Interviewer: A tryptophan stands among lysines and arginines on this target, with a few acidic residues nearby. The target is the FAD assembly factor SdhE from Pseudomonadota, and a 93-residue minibinder is docked on it.
Target sequence: MNDDVEIRKLKWRCRRGMRELDQLLERWLDTSWRQSGTADRATFLRLLDSEDDRLWKWFLGHEDAPDAELQSLIERIRTR
Starting binder: PSAEEIIREIRRELRRLSFRQRYRVDRRLYRAMGGGGRYVPSERAFLRLSEEEQRAVADRLQARRERTGMFEYFLLEELEQILAFVRRVLAEQ

Predicted structure:
């Protein structure tokens, strides 16, 4: 699967139904995915596999993510 | 036929499915999008749920698919394959 097809599917996975969260995830995907190494891509995929209510709490800062890699990526997405 | 025409037909056929059949279709659709992990229960896990819980799962998957416009992210040939699959599931009633 080439990157364009994969990115199209990932854009759907970024859609959670909360406009601000969706925009943050899609922006990172559009600006950072192609340039990211294997580890950051894997972390982003784990982030996208999380349940919507957990993901929302992490991005709002109401709960910390379960590991350092997820938390670091969330903080980078939130601040950009 | 256009992607919009196929999507309209898929939606029409989906309305004819039971909630258990909808779960079966949605499990495949979510997998095709590359996601689903903990969000979509496995068939084994689904079968262990009560009927009320099964319906709630099926409704949750449908609601997310509709809210996100999932079908707009598939290629035309994928939409054709999806339509064929929905019709096959419906025919197994």
């Amino acid at each position: 699967m080439n990157d364009d097809v994969e990115i199209r599917k990932l854009k759907w996975r970024c859609r959670r139904g909360m406009r601000e969260l969706d925009q943050l995830l899609e922006r990172w995907l559009d600006t950072s995915w192609r340039q990211s190494g294997t580890a950051d891509r894997a972390t982003f995929l784990r982030l996208l596999d999380s349940e919507d209510d957990r993901l929302w709490k992490w991005f709002l800062g109401h709960e910390d993510a379960p590991d350092a890699e997820l938390q670091s990526l969330i903080e980078r997405i939130r601040t950009r | 036929p256009s992607a919009e025409e196929i999507i309209r037909e898929i939606r029409r056929e989906l309305r004819r499915l039971s909630f258990r059949q909808r779960y079966r279709v949605d499990r495949r659709l979510y997998r095709a999008m590359g996601g689903g992990g903990r969000y979509v229960p496995s068939e084994r896990a689904f079968l262990r749920l009560s009927e009320e819980e099964q319906r709630a799962v099926a409704d949750r998957l449908q609601a997310r698919r509709e809210r996100t416009g999932m079908f707009e992210y598939f290629l035309l040939e994928e939409l054709e394959q999806i339509l064929a699959f929905v019709r096959r599931v419906l025919a197994e009633q």
What does the binder do with that tryptophan?

Designer: It surrounds it. Target W12 is covered by binder Y30 and M33 on helix 2, T68 on helix 4, and M70 and Y73 in the loop that follows. Around this center, binder E78 pairs with target K9, and binder R64 pairs with target D52 while sitting close to R16, a like charge. Structures and outcomes here are all computed, not measured: each edit's effect is inferred from how a structure prediction model scores the interface.

Interviewer: Start with M33→W, on helix 2. What does the methionine touch?

Designer: M33 rests against target K9 and W12. With tryptophan there, the mutant is predicted to bind more weakly, so the starting binder remains the working design. W33 still covers K9 and W12 and also reaches R8, while binder R67 gains contact with G17. The contacts don't explain the loss; perhaps the larger ring fits less comfortably.

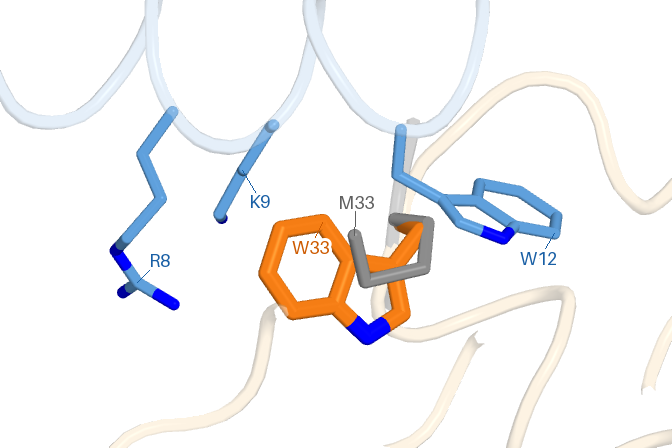
M33→W beside target R8, K9 and W12, with the old side chain in gray, the new one in orange and the target's residues in blue. Dashes in these pictures mark polar contacts in a single prediction; the discussion ignores those that don't recur across predictions.

Interviewer: Next is a pair on helix 4, R64→D + T68→W. What is being replaced?

Designer: R64 makes the salt bridge to target D52. T68 hydrogen-bonds to W12 and touches W12 and R15. By the model, this mutant is less likely to bind, and the working design stays unchanged. D64 holds nothing steadily, while W68 spreads over W12, R15, R16 and G17, and the whole pose shifts. Swapping a positive charge for a negative one loses the pairing with D52, a likely cost, though the pair can't tell us how much each edit contributes.

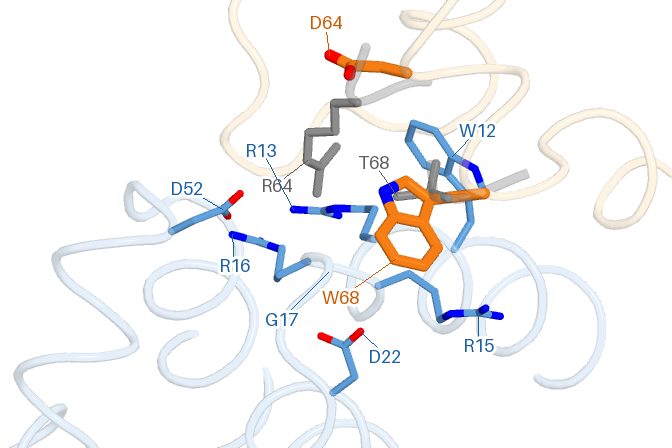
R64→D and T68→W, drawn with target W12, R13, R15, R16, G17, D22 and D52.

Interviewer: What about T68→Y + L75→S?

Designer: T68 has the contacts just described, and L75, in the loop before helix 5, rests against target R8. The mutant is predicted to bind more tightly and becomes the working design. Y68 touches W12, R15 and G17; its backbone hydrogen-bonds to W12 and its side chain to the backbone of G17. S75 has no steady contact. Tyrosine offers both an aromatic face and a polar hydroxyl, which may suit this spot, but the serine's share is unknown.

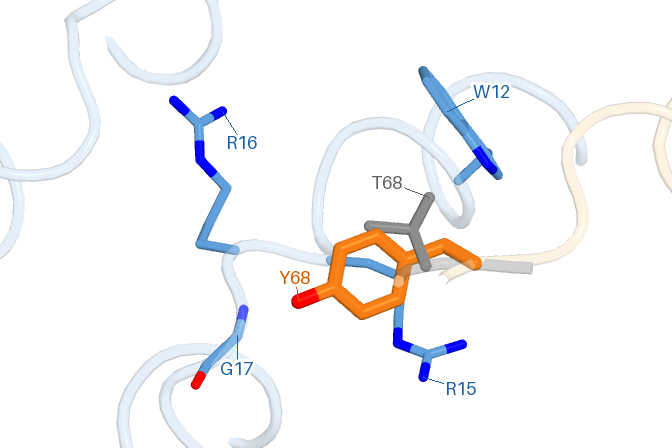
T68→Y next to target W12, R15, R16 and G17.

Interviewer: Now Y39→L + E92→A, one in a loop and one on helix 5.

Designer: Neither old residue has a steady contact with the target. The mutant is predicted to bind about as well as before, so neither edit is carried forward. L39 only grazes target L48, D49, S50 and E51, A92 touches nothing, and R64 regains its salt bridge with D52. With so little contact at either position, a small effect is unsurprising.

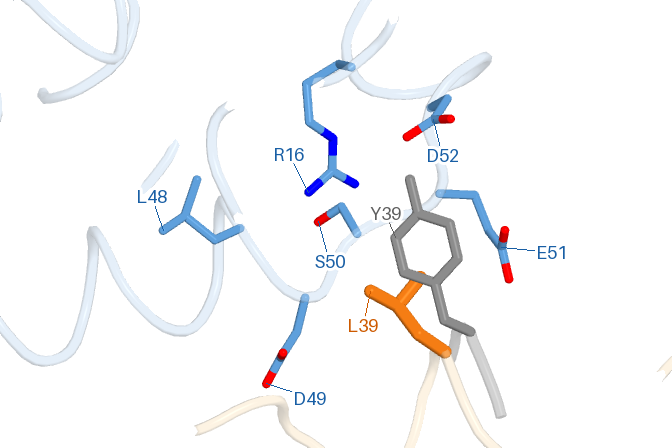
Y39→L near target R16, L48, D49, S50, E51 and D52.

Interviewer: Back to helix 4, with Y68→W + E78→S. What is at stake?

Designer: Y68 brings its contacts with target W12, R15 and G17 and its two hydrogen bonds. E78, on helix 5, forms the salt bridge with K9. The mutant is predicted to bind far more weakly, and the working design stands. The model finds no dependable placement for the binder, so there are no new contacts to read. Serine can't replace E78's charge, but this pair alone doesn't show which edit hurts.

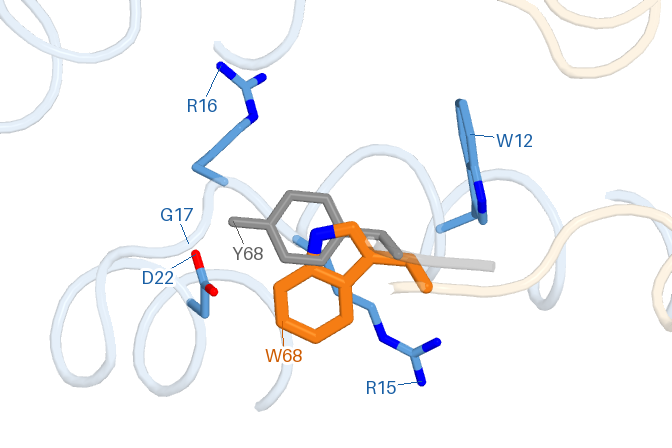
Y68→W with target W12, R15, R16, G17 and D22.

Interviewer: Then take Y68→W by itself, keeping E78.

Designer: The same tyrosine contacts are at stake, now without the second edit. The mutant is still less likely to bind, by the model, though the drop is smaller than for the pair. The working design is kept. W68 touches only R15 and loses both of the tyrosine's hydrogen bonds. R64 and G69 pick up bonds to W12, but Y73 leaves K11. Tryptophan lacks the hydroxyl, a plausible part of the cost. The larger drop with E78→S suggests that E78 matters too.

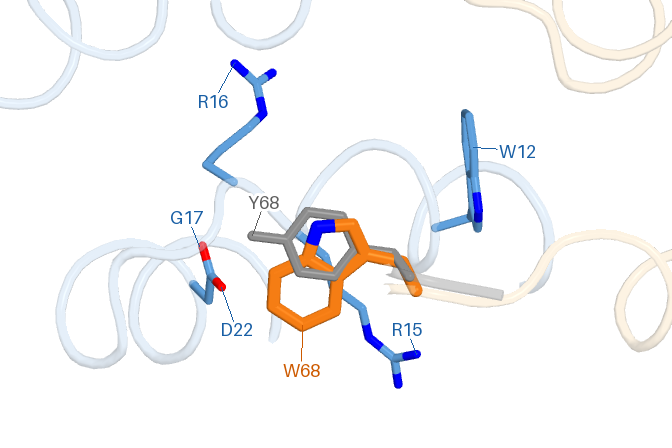
Y68→W as a single edit, with target W12, R15, R16, G17 and D22.

Interviewer: And Y68→E, a charge in place of the ring?

Designer: It gives up the aromatic contact with G17 and the side-chain bond to that residue's backbone. The mutant is predicted to bind far more tightly, and E68 enters the working design. It keeps the backbone bond to W12, still touches W12 and R15, and adds a salt bridge with R15. Binder R67 now hydrogen-bonds to the backbone of R16. F74 loses K9, and E68 sits near D22, a like charge. An acid facing this basic stretch is the likely gain.

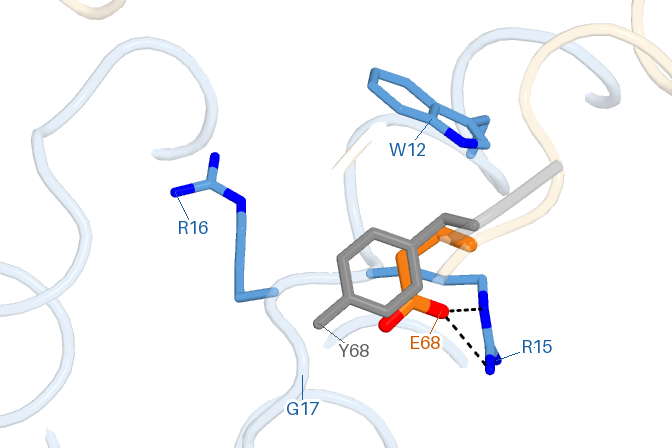
Y68→E facing target W12, R15, R16 and G17.

Interviewer: Consider M33→F + G37→E.

Designer: M33 covers target K9 and W12, while G37, in the loop after helix 2, just brushes D49. This mutant is far less likely to bind, by the model, and the working design doesn't change. No reliable pose emerges. Glutamate beside D49 would put two negative charges together, a reasonable suspect, but the phenylalanine can't be cleared.

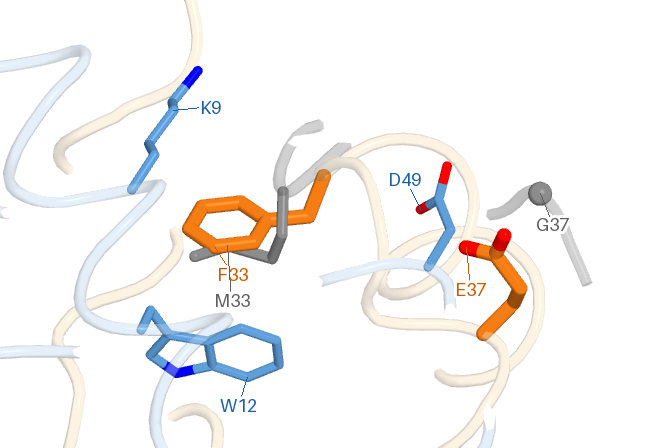
M33→F and G37→E, shown with target K9, W12 and D49.

Interviewer: The same loop again, with G37→P + R38→N + L76→R.

Designer: G37 brushes target D49, R38 brushes D49 and E51, and L76 on helix 5 has no steady contact. The mutant is predicted to bind more tightly, and all three edits join the working design. P37 still only brushes D49, but N38's backbone now hydrogen-bonds to it, Y39 rests against it, and F74 returns to K9. R76 touches nothing steadily. Proline may stiffen the loop, though no single edit can take the credit.

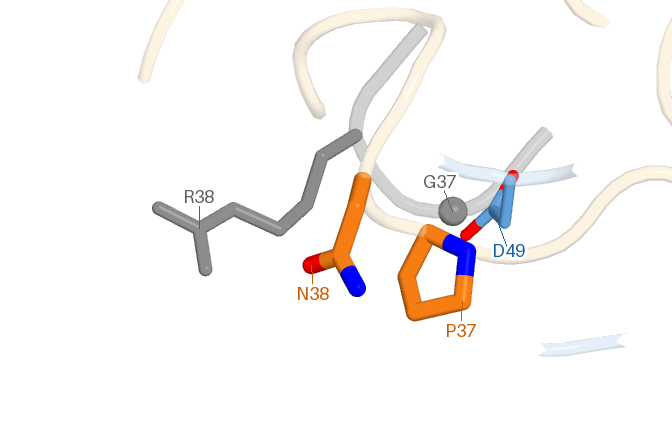
G37→P and R38→N beside target D49.

Interviewer: What of Y30→I + M33→L + R67→K?

Designer: Y30 covers target W12, M33 covers K9 and W12, and R67's side chain bonds to the backbone of R16. The mutant is predicted to bind far more weakly, leaving the working design as it was. I30 and L33 keep their predecessors' contacts, but K67 has no steady one. The loop also loses N38's bond to D49 and Y39's contacts with D52. Lysine has fewer hydrogen-bonding groups than arginine, which may matter, but the three effects can't be separated.

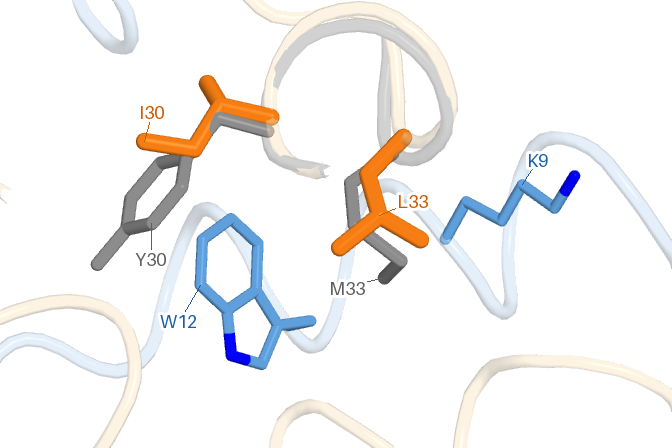
Y30→I and M33→L around target K9 and W12.

Interviewer: A single edit next, R64→N.

Designer: In the working design, R64 lies against target W12 and R16, and its side chain hydrogen-bonds to the backbones of R13 and R15. The mutant is far less likely to bind, by the model, so R64 stays. The prediction offers no trustworthy pose. Asparagine is shorter and uncharged, and probably can't span the same contacts, even though R64 sits close to the like-charged R16.

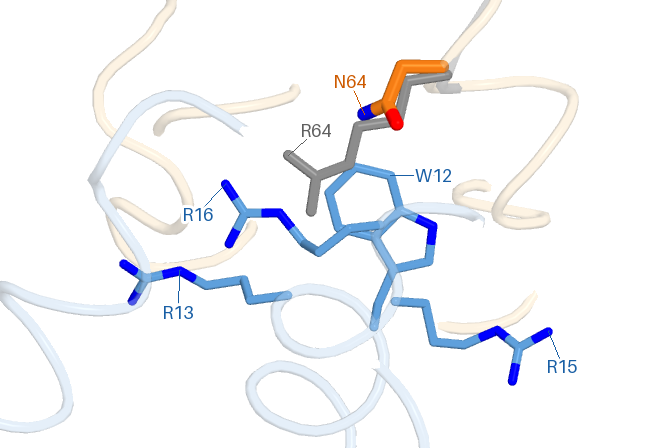
R64→N laid onto the earlier design's pose, with target W12, R13, R15 and R16.

Interviewer: How about E68→D, which keeps the charge?

Designer: E68 bonds to target W12 through its backbone, pairs with R15, and reaches the backbone of G17 with its side chain. The mutant is predicted to bind more weakly, and glutamate is retained. D68 keeps the W12 bond and the salt bridge but loses G17, and R67 lets go of R16. Aspartate's shorter side chain is a likely reason.

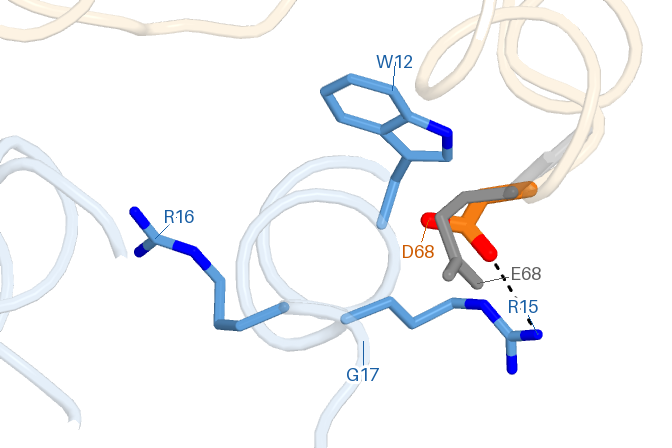
E68→D with target W12, R15, R16 and G17.

Interviewer: Now G35→A + Y39→Q + R65→F.

Designer: G35 brushes target R13 and D49, and R65 brushes W12. Y39 does more: it shares a backbone bond with D49, rests against D49, E51 and D52, and hydrogen-bonds to D52. The mutant is predicted to bind far more weakly, and none of the edits is kept. A35 brushes the same residues, Q39 bonds only to the backbone of S50, and F65 has no steady contact. Q39 lacks the aromatic ring, a possible cost, but the blame is shared among three edits.

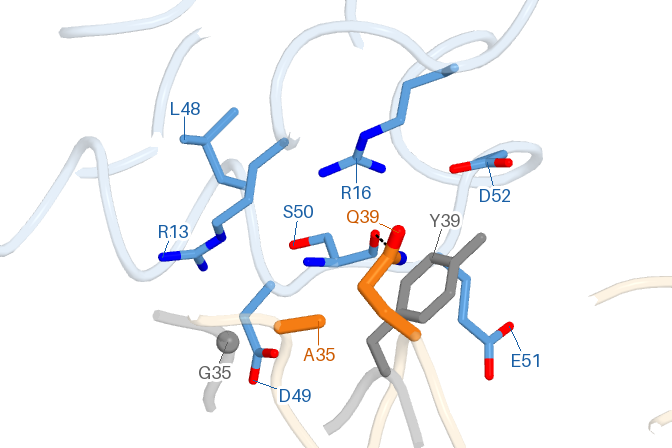
G35→A and Y39→Q near target R13, R16, L48, D49, S50, E51 and D52.

Interviewer: And R65→P, alone on helix 4?

Designer: R65 merely brushes target W12. Even so, the mutant is far less likely to bind, by the model, and R65 remains. There is no dependable pose to inspect. Proline tends to break helices, and this one carries R64, R67 and E68, so the damage is probably to the scaffold rather than to R65's own contact.

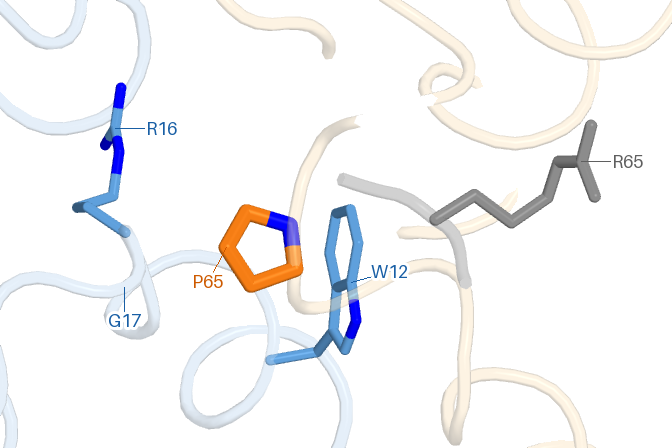
R65→P laid onto the earlier design's pose, near target W12, R16 and G17.

Interviewer: Next, M33→Q + N38→E.

Designer: M33 covers target K9 and W12, and N38's backbone bonds to D49. The mutant is predicted to bind far more weakly, and the working design holds. Again the model commits to no pose. Q33 is more polar against W12, and E38 brings a negative charge toward D49; either could hurt, and the pair doesn't say which.

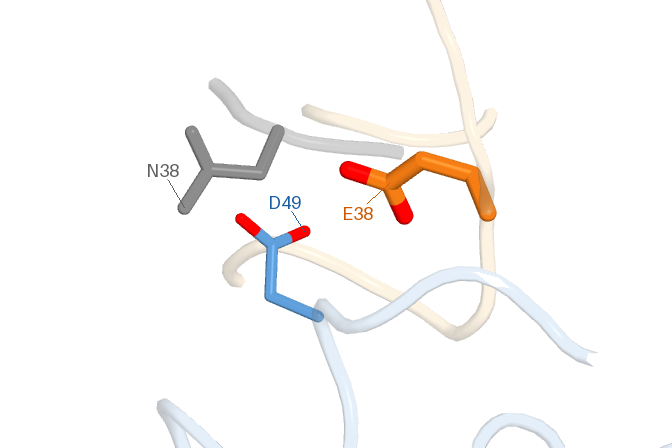
N38→E laid onto the earlier design's pose, beside target D49.

Interviewer: Then G34→E, at the start of that loop.

Designer: G34's backbone hydrogen-bonds to target R13. The mutant is far less likely to bind, by the model, so the glycine stays. E34 keeps that bond, yet the backbone bonds from G36, N38 and Y39 to D49 all disappear, leaving N38 to reach D49's backbone with its side chain. A bulkier residue probably disturbs the loop, and a negative charge near R13 doesn't make up for it.

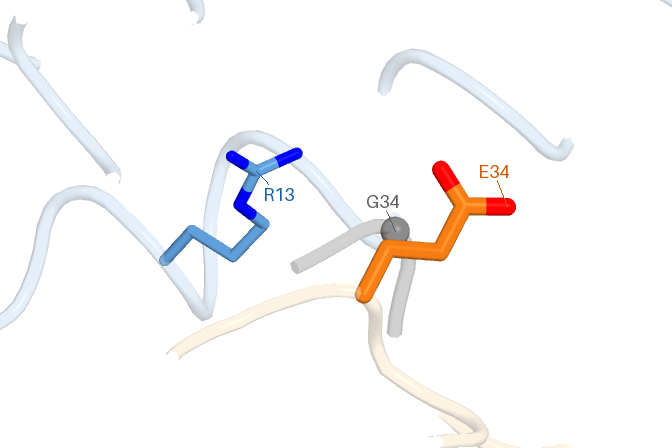
G34→E beside target R13.

Interviewer: What happens with A32→D + N38→H + F74→R?

Designer: A32 and N38 use their backbones to bond to target K9 and D49, and F74 rests against K9. The mutant is predicted to bind far more weakly, and the working design is unchanged. No credible pose results. R74 would set a positive charge against K9, a plausible problem, but the three edits can't be untangled.

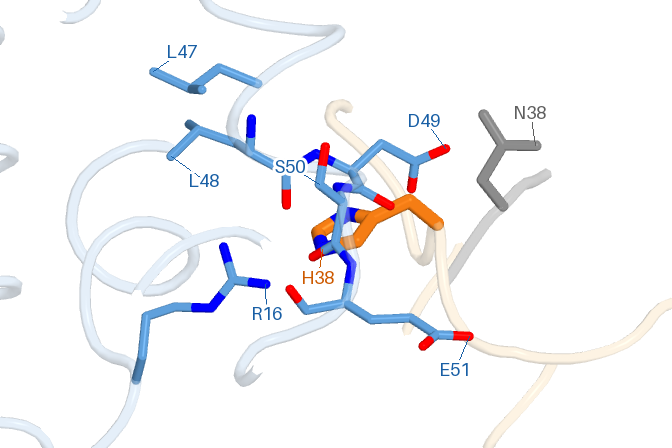
N38→H laid onto the earlier design's pose, with target R16, L47, L48, D49, S50 and E51.

Interviewer: And G35→A on its own?

Designer: G35 only brushes target R13 and D49. This mutant, too, is predicted to bind far more weakly, so G35 stays. The pose shifts: A32 and M33 lose K9, and G34 loses R13, while G36 and Y39 turn to R15. Even one added methyl group seems too much here, perhaps because the loop needs glycine's freedom.

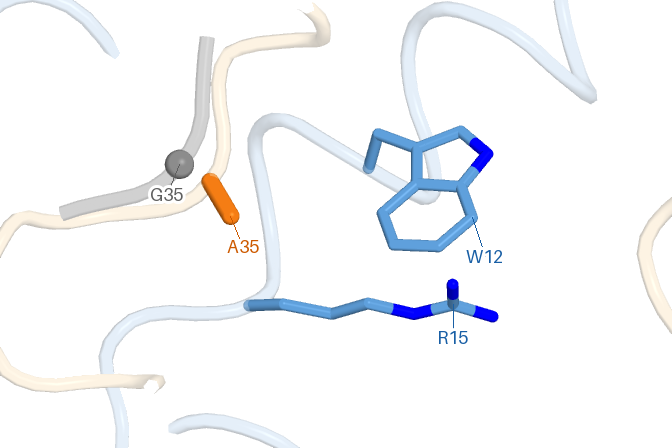
G35→A with the old binder laid onto the new pose, near target W12 and R15.

Interviewer: Where does that leave the design?

Designer: The overall best is the working design formed by G37→P + R38→N + L76→R on top of the earlier gains. It differs from the start by T68→E, L75→S and those three edits, and is predicted to bind far more tightly than the starting binder.
Final binder: PSAEEIIREIRRELRRLSFRQRYRVDRRLYRAMGGGPNYVPSERAFLRLSEEEQRAVADRLQARREREGMFEYFSREELEQILAFVRRVLAEQ

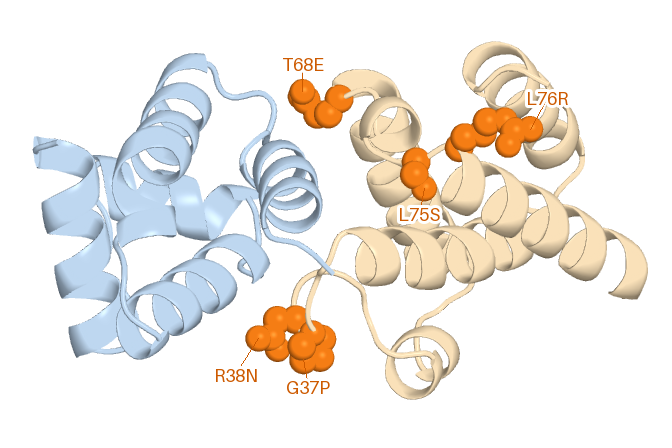
The whole final complex, with the target in pale blue, the binder in pale orange and the side chains that differ from the start as orange spheres.

Interviewer: So what does this target want from a binder?

Designer: The predictions favor a snug cover over target W12, with charges matched around it. Position 68 is the clearest lesson: glutamate, long enough to pair with R15 and reach G17's backbone, beats tyrosine, tryptophan and aspartate. Position 64 wants arginine, whose long side chain holds the backbones of R13 and R15; asparagine fails there in the model.

At 33, keep methionine. Tryptophan alone is predicted to be worse, and phenylalanine, leucine and glutamine appear only in mutants that fare far worse with other edits. Y30 and R67 also look worth keeping, though their replacements were only tried together. E78 probably helps by pairing with K9.

In the loop, keep glycine at 34 and 35, since a single substitution at either is predicted to be very costly. Proline at 37 and asparagine at 38 belong to a favorable combination, with backbone bonds to D49 nearby. Y39 gains contacts there, but its own value is unproven.

Avoid proline at 65, inside helix 4. Be wary of acids facing D49 and of positive charge against K9, though those warnings come from combined edits. And don't count contacts alone: W33 touches more of the target than M33 does, yet is predicted to bind more weakly.